# Fitting a minibinder to GfV-B65-ORF1

A surface that mixes hydrocarbon with charge poses a double problem. Its nonpolar side chains gain from being covered, while its charged groups pay for losing water unless they receive new partners. The site considered here, on the Ichnoviriform protein GfV-B65-ORF1, is such a surface: leucine, isoleucine, phenylalanine and methionine lie among acidic and basic residues, mostly on helices. The target sequence may represent only one domain of the protein.

Target: MIICLSLFFRSSIATMSGHLGGSEWVDKLVADIIACDNELQAYTQLEKIGTDEKIKMATIRAKKEMLIVELRRAVRFWSVVPAYIKDIILSSTM

Starting binder: DYRALYRSLSPRGRREFLILVRNILRDLGSPEDIERFLRFLRREVAEAVRRARREGASEEERREIAEAVKIVRLLEFVFRKRKNQ

Co-folded model of the target and the binder:
Amino acid sequence: MIICLSLFFRSSIATMSGHLGGSEWVDKLVADIIACDNELQAYTQLEKIGTDEKIKMATIRAKKEMLIVELRRAVRFWSVVPAYIKDIILSSTM
Amino acid sequence: DYRALYRSLSPRGRREFLILVRNILRDLGSPEDIERFLRFLRREVAEAVRRARREGASEEERREIAEAVKIVRLLEFVFRKRKNQ
């Protein structure tokens, strides 16, 4: 399942950044962030949120924050950043 | 010494550790929830170690597991007083 937040995020991010071009890497980061949001949304549809669910949600939020840090770094030298990427980055600071 | 352990992390590992500290403090309101989260992380890292021993791991995977072990140990140190109460 999830090995560890650090191991899980690092393995995925490090491997892909070594083999992907700049726009492909950004697309992967965005897709992974959206997947985190979809997982979190699924938990909000439950009528009861127990301790196990809280822990899983905290794990997913931490993963999302790490992905957004990497997304911000990946686009920092882009001359034009698409609006949807700007919105994603700004949502984490709000 | 936890300072030396923290310094032994990669810059990315240090960022990940600090993000986890912030998220624990923000999202988990009780020592019991924190203990369960740290237990979960420890189990995940232990499973990764067992899998790597059984099936082998690349040099990169071994480095990632070693970083995860350090991060869990640092988290357990930082939150140890909350666990003991």

All structures and effects described here are computed, and real binding may differ. The starting design, a helical minibinder of 85 residues, has no reliably predicted position on the target. Each round makes substitutions in the parent sequence, the best binder so far, and is compared with it.

## Round 1: I19V

Predicted binding is reduced. Valine removes one carbon from this side chain in the binder's second helix, but neither version docks convincingly, so the loss cannot be traced to a contact. I19 stays.

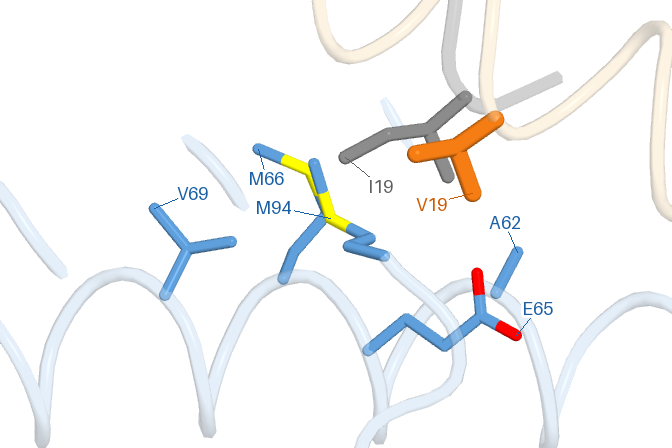
I19V near target A62, E65 and M66, with the old side chain gray, the new one orange and target residues blue. These views use one predicted model apiece and draw its polar contacts as dashes; a bond that most other predictions lack is treated as absent in the text.

## Round 2: A48I and E67D

Predicted binding is essentially unchanged. The pair adds nonpolar bulk to the binder's third helix and shortens an acid in its fourth. The docking remains uncertain, and neither substitution is kept.

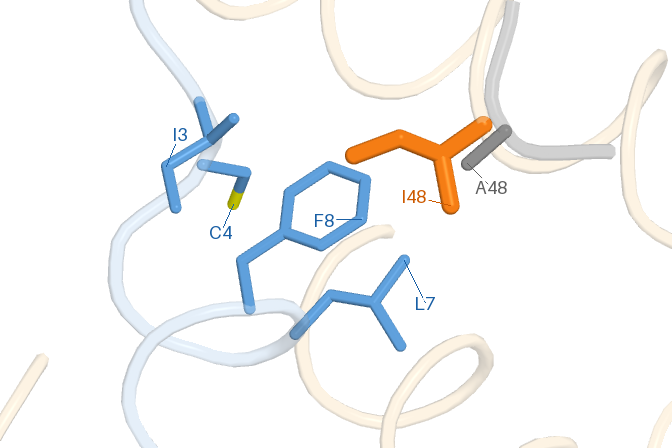
A48I with target I3, C4, L7 and F8.

## Round 3: V45F and V72F

These substitutions are predicted to be tolerated, without benefit. Aromatic rings in the binder's third and fourth helices offer more nonpolar surface than the valines, yet no dependable interface forms. The parent sequence stands.

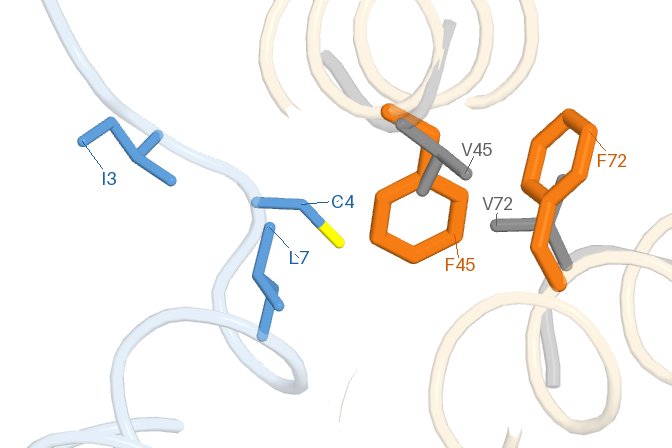
V45F and V72F with target I3, C4 and L7.

## Round 4: E64K

The variant is a poorer predicted binder. It reverses a charge on the binder's fourth helix, but with no settled pose before or after, contacts offer no explanation. E64 is retained.

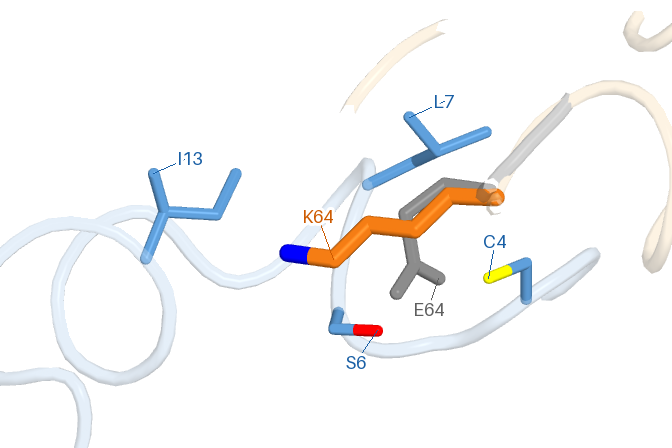
E64K with target C4, S6, L7 and I13, the old binder overlaid on the new pose.

## Round 5: E16L

Predicted affinity rises sharply, and a well-defined complex appears. In the binder's second helix, the new leucine rests against target L7, F8 and M66. All three are nonpolar, so a glutamate here would presumably have to shed water with no partner for its charge, whereas leucine gains from burial. E16L enters the parent sequence.

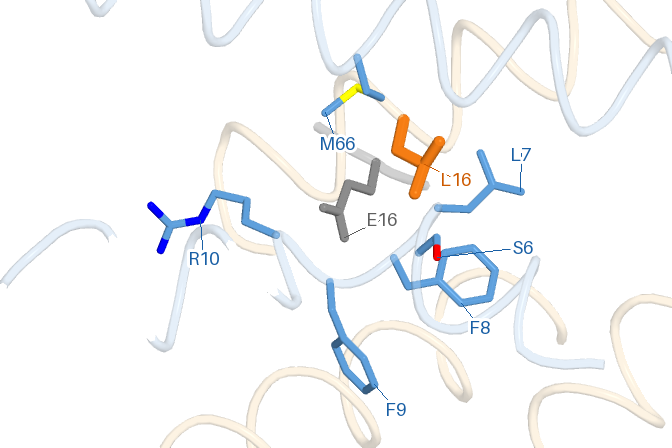
E16L with target L7, F8, F9 and M66.

## Round 6: L28E and E64Q

The pair is predicted to be severely damaging. Beforehand, binder L28, in a loop, lies against target K54, and binder E64 against target F9; afterwards the complex has no clear arrangement. Glutamate might seem a natural partner for lysine, but lysine also has a hydrocarbon stem that leucine can cover. Either substitution could be responsible, and both are discarded.

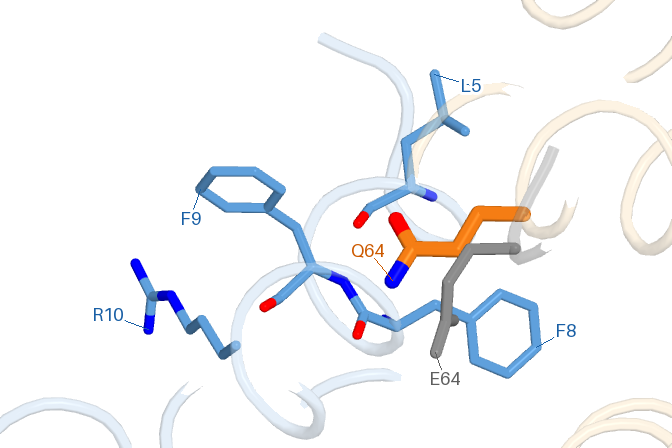
E64Q with target L5, F8, F9 and R10.

## Round 7: R12Y and F40L

Predicted affinity increases. Binder R12, in the second helix, contacts target R10 and M66 and forms a salt bridge with target E70. Tyrosine gives up that bridge, keeps the other two contacts, reaches target I13 and hydrogen-bonds to the backbone of target L7. In the binder's third helix, position 40 trades target I55 for C4, while binder R36 takes up contact with I55.

A ring with a polar tip plausibly suits a patch of nonpolar side chains and exposed backbone, although the credit cannot be divided between the substitutions. Both are carried forward.

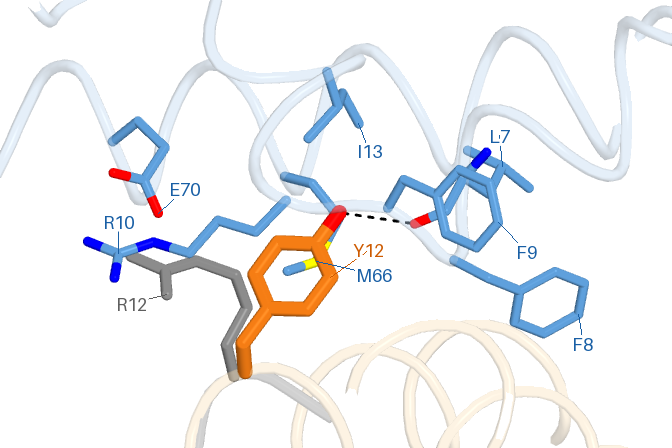
R12Y with target L7, R10, I13, M66 and E70.

## Round 8: L40Y and L41F

Predicted binding is greatly reduced. Both binder leucines touch target C4, and neither ring does: Y40 meets target I55, and F41 keeps only the contact with target F8. Binder Y12 also loses its backbone hydrogen bond, and binder L16 its contact with target L7. The added bulk seems to disturb the fit along the target's N-terminal segment, and a new hydrogen bond from binder N23 to target E65 does not compensate. The leucines stay.

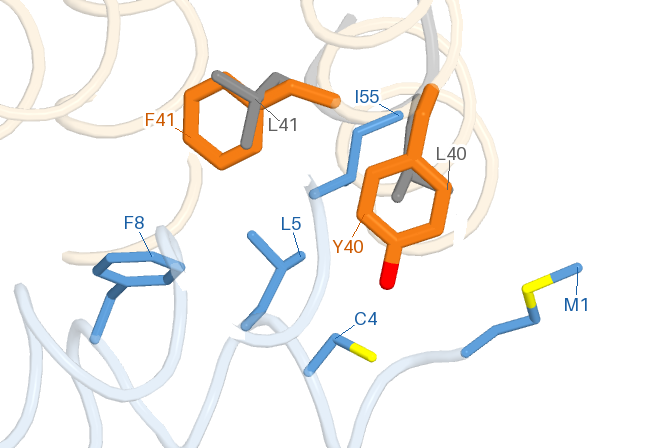
L40Y and L41F with target C4, F8 and I55.

## Round 9: D27E

Predicted affinity holds roughly level. Late in the binder's second helix, either acid lies against target A58 and R61 and forms a salt bridge with the arginine. The extra methylene is apparently easy to accommodate but adds little, and D27 remains.

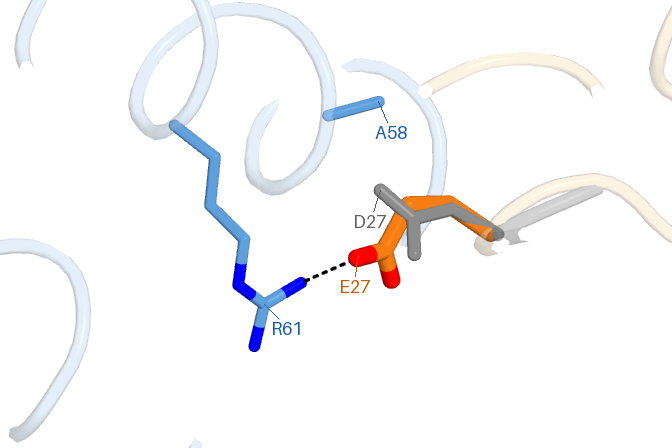
D27E with target A58 and R61.

## Round 10: Y12W and I71Y

Predicted affinity falls. Tryptophan extends the contacts of binder position 12 to target F8 and F9 but loses the hydrogen bond to the target's L7 backbone. In the binder's fourth helix, I71 touches target F8, whereas tyrosine finds no consistent partner. The third helix also loses contacts with target C4. These losses may outweigh the larger ring's reach, and neither substitution is adopted.

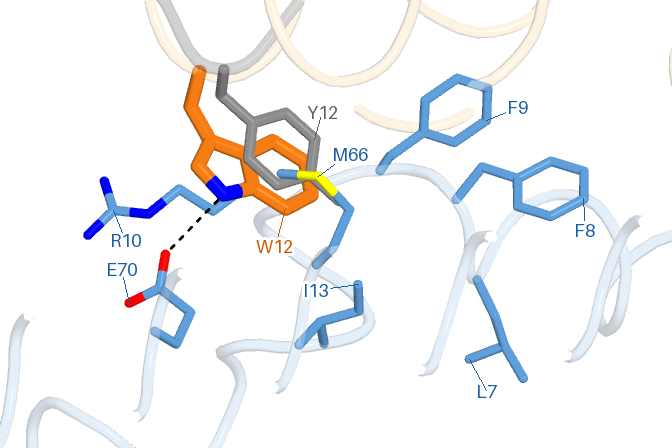
Y12W with target L7, F8, F9, R10, I13 and M66.

## Round 11: L28Y and F37H

This is a far poorer predicted binder. In the parent sequence, L28 covers target K54 and I55, and F37, on the third helix, also meets I55. With the more polar replacements, the defined docking disappears. Nonpolar cover for target I55 may therefore matter, though the two effects are not separated. L28 and F37 are retained.

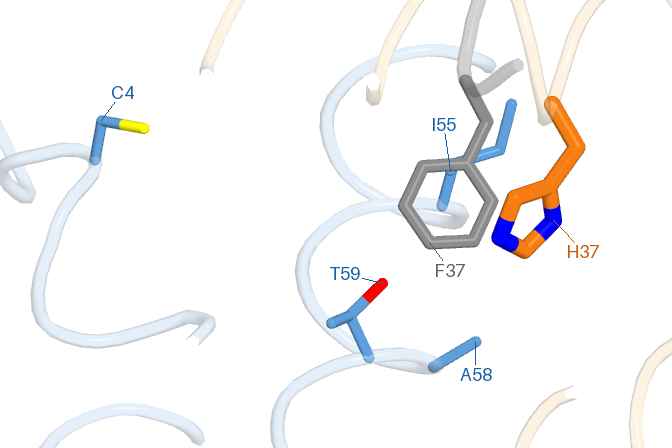
F37H with target I55, A58 and T59.

## Round 12: Y12R and L16A

Predicted affinity decreases steeply. Arginine at binder position 12 regains its salt bridge to target E70, but sits near the like charge of target R73 and gives up the tyrosine's packing and hydrogen bond. Alanine only grazes target M66, where leucine covers L7, F8 and M66, and the binder shifts. Since R12 supports a defined complex alongside L16 in round 5, losing the leucine is probably a substantial part of the cost. The parent sequence is kept.

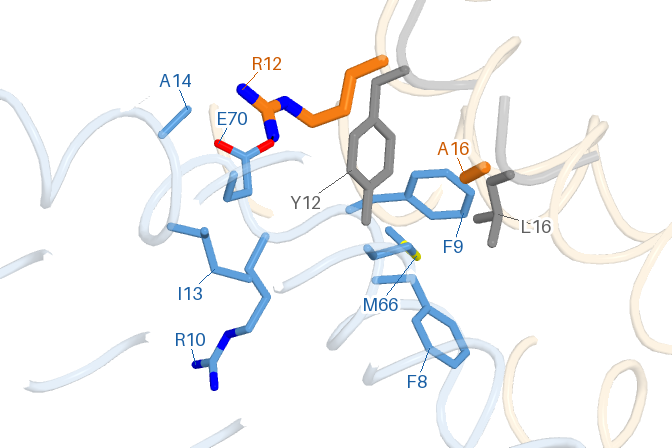
Y12R and L16A with target F8, R10, M66 and E70.

## Round 13: E44L and E64S

Together these are predicted to be damaging. Binder E44, in the third helix, touches target I2 and C4 and hydrogen-bonds to the backbone of C4 and L5; leucine merely brushes L5. Binder E64 hydrogen-bonds to the backbone of target R10 and S11 and to the serine side chain, while S64 keeps only the contact with target F9. Leucine lacks a polar tip and serine probably lacks the reach, so both glutamates stay.

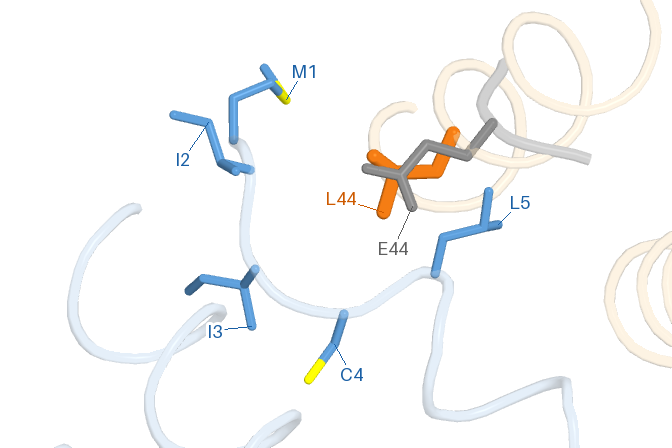
E44L with target I2, C4 and L5.

## Round 14: E64L

Predicted binding is reduced by this substitution alone. Leucine loses the hydrogen bonds to target R10 and S11 and the packing against target F9, leaving a glancing contact with R10. Several contacts from the binder's third helix also lapse. Backbone NH groups and a serine hydroxyl are good partners for a carboxylate, which may explain why E64 remains preferable.

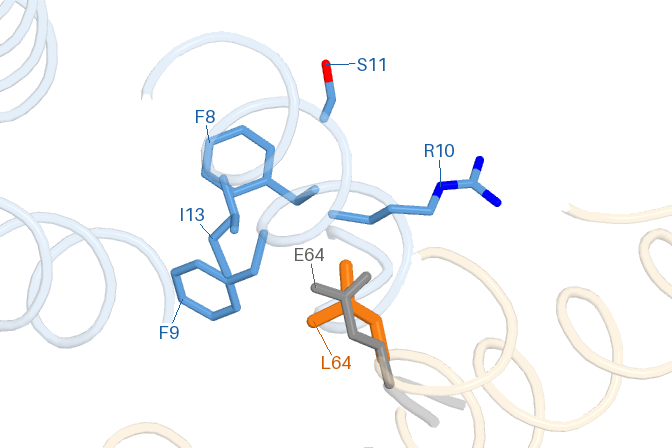
E64L with target F9, R10 and S11.

## Round 15: D27T and I65W

The combination is predicted to be advantageous. Threonine replaces the salt bridge to target R61 with a hydrogen bond, keeps contact with target A58 and adds K54 and M57. Nearby, binder N23 and R26 settle against target R61, and N23 hydrogen-bonds to target E65. Threonine's methyl and hydroxyl plausibly match this partly nonpolar, partly charged patch.

In the binder's fourth helix, I65 touches target F9, but tryptophan has no persistent target contact. Contacts with target C4 also go, including the hydrogen bond from binder E44. The visible gains cluster around T27, yet an indirect contribution from W65 cannot be excluded. Both join the parent sequence.

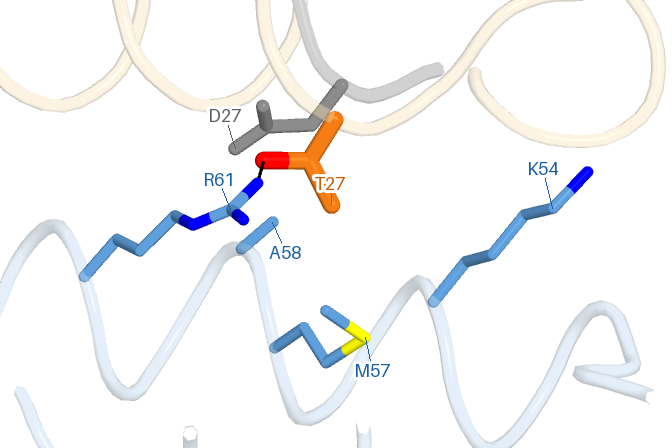
D27T with target K54, M57, A58 and R61.

## Round 16: E44T

The substitution is predicted to be neutral. Binder E44 now touches only target I2; threonine meets target L5 instead, and binder L40 picks up I2. With the glutamate's backbone hydrogen bonds already absent, there is presumably little to lose. E44 is left in place.

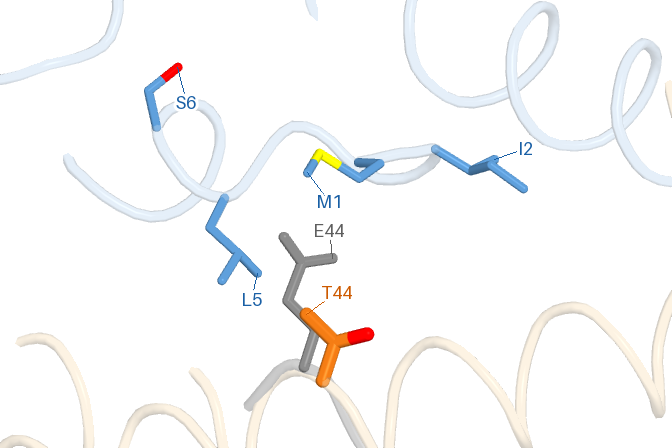
E44T with target I2 and L5.

## Round 17: T27F and L40F

Predicted affinity decreases. F27 touches only target R61, giving up threonine's hydrogen bond and its contacts with target K54, M57 and A58. Binder N23 and R26 also stop packing against R61, suggesting that the ring crowds this patch. Binder position 40 moves from target M1 to I55, and new contacts with target S11 do not make up the difference. Neither substitution is kept.

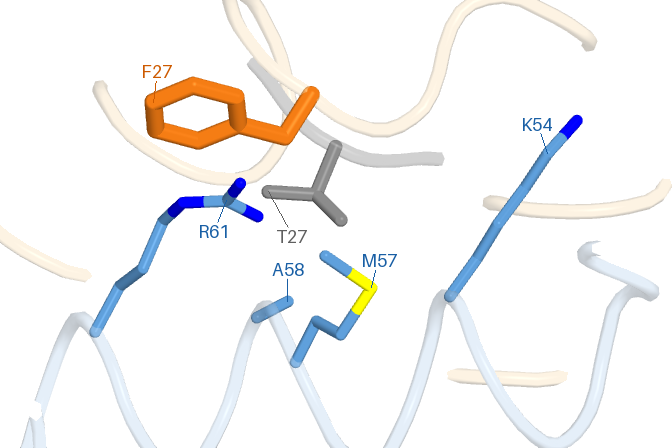
T27F with target K54, M57, A58 and R61.

## The resulting design

The best design overall comes from round 15 and carries R12Y, E16L, D27T, F40L and I65W. It is a far better predicted binder than the starting design, with a confidently modelled interface.

Final binder: DYRALYRSLSPYGRRLFLILVRNILRTLGSPEDIERFLRLLRREVAEAVRRARREGASEEERREWAEAVKIVRLLEFVFRKRKNQ

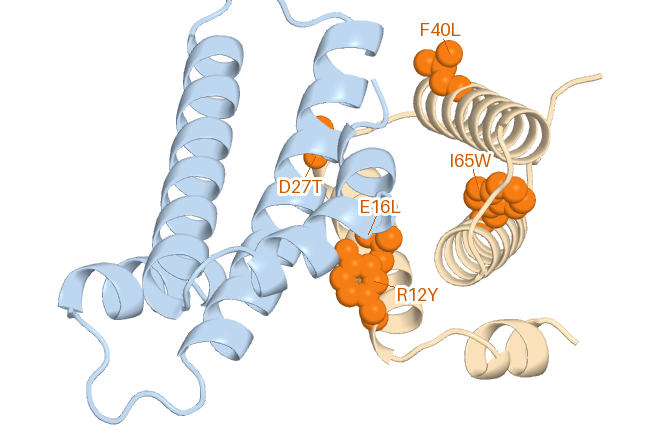
The final complex, with the target pale blue, the binder pale orange and side chains that differ from the start as orange spheres.

## What this target asks of a binder

The predictions favor a nonpolar face on the binder's second helix, where Y12, L16, I19 and L20 together cover target F9, A62 and M66. The clearest evidence is for leucine at position 16, rather than an acid or, probably, a very small side chain. Tyrosine is favored at position 12, although it is tested only in pairs and its backbone hydrogen bond is absent from the final model. Binder L28 and F37 supply a second nonpolar patch at target I55, where more polar replacements are best avoided.

Polar side chains complete the modelled interface. Binder R22, N23 and R26 engage target E65, binder D33 pairs with target T51 and K54, and binder R36 with target D52. Position 27 appears to suit a compact side chain that can hydrogen-bond to target R61. At position 64, no replacement tried improves on glutamate, even though it finally touches only target F9, whereas position 44 also accepts threonine.

The predictions do not favor indiscriminate bulk. Variants with rings at binder positions 27, 40, 41 or 71 fare worse than their parent sequences, though each carries two substitutions. They favor nonpolar side chains of fitting size over the target's hydrocarbon, with polar partners for the charges around it.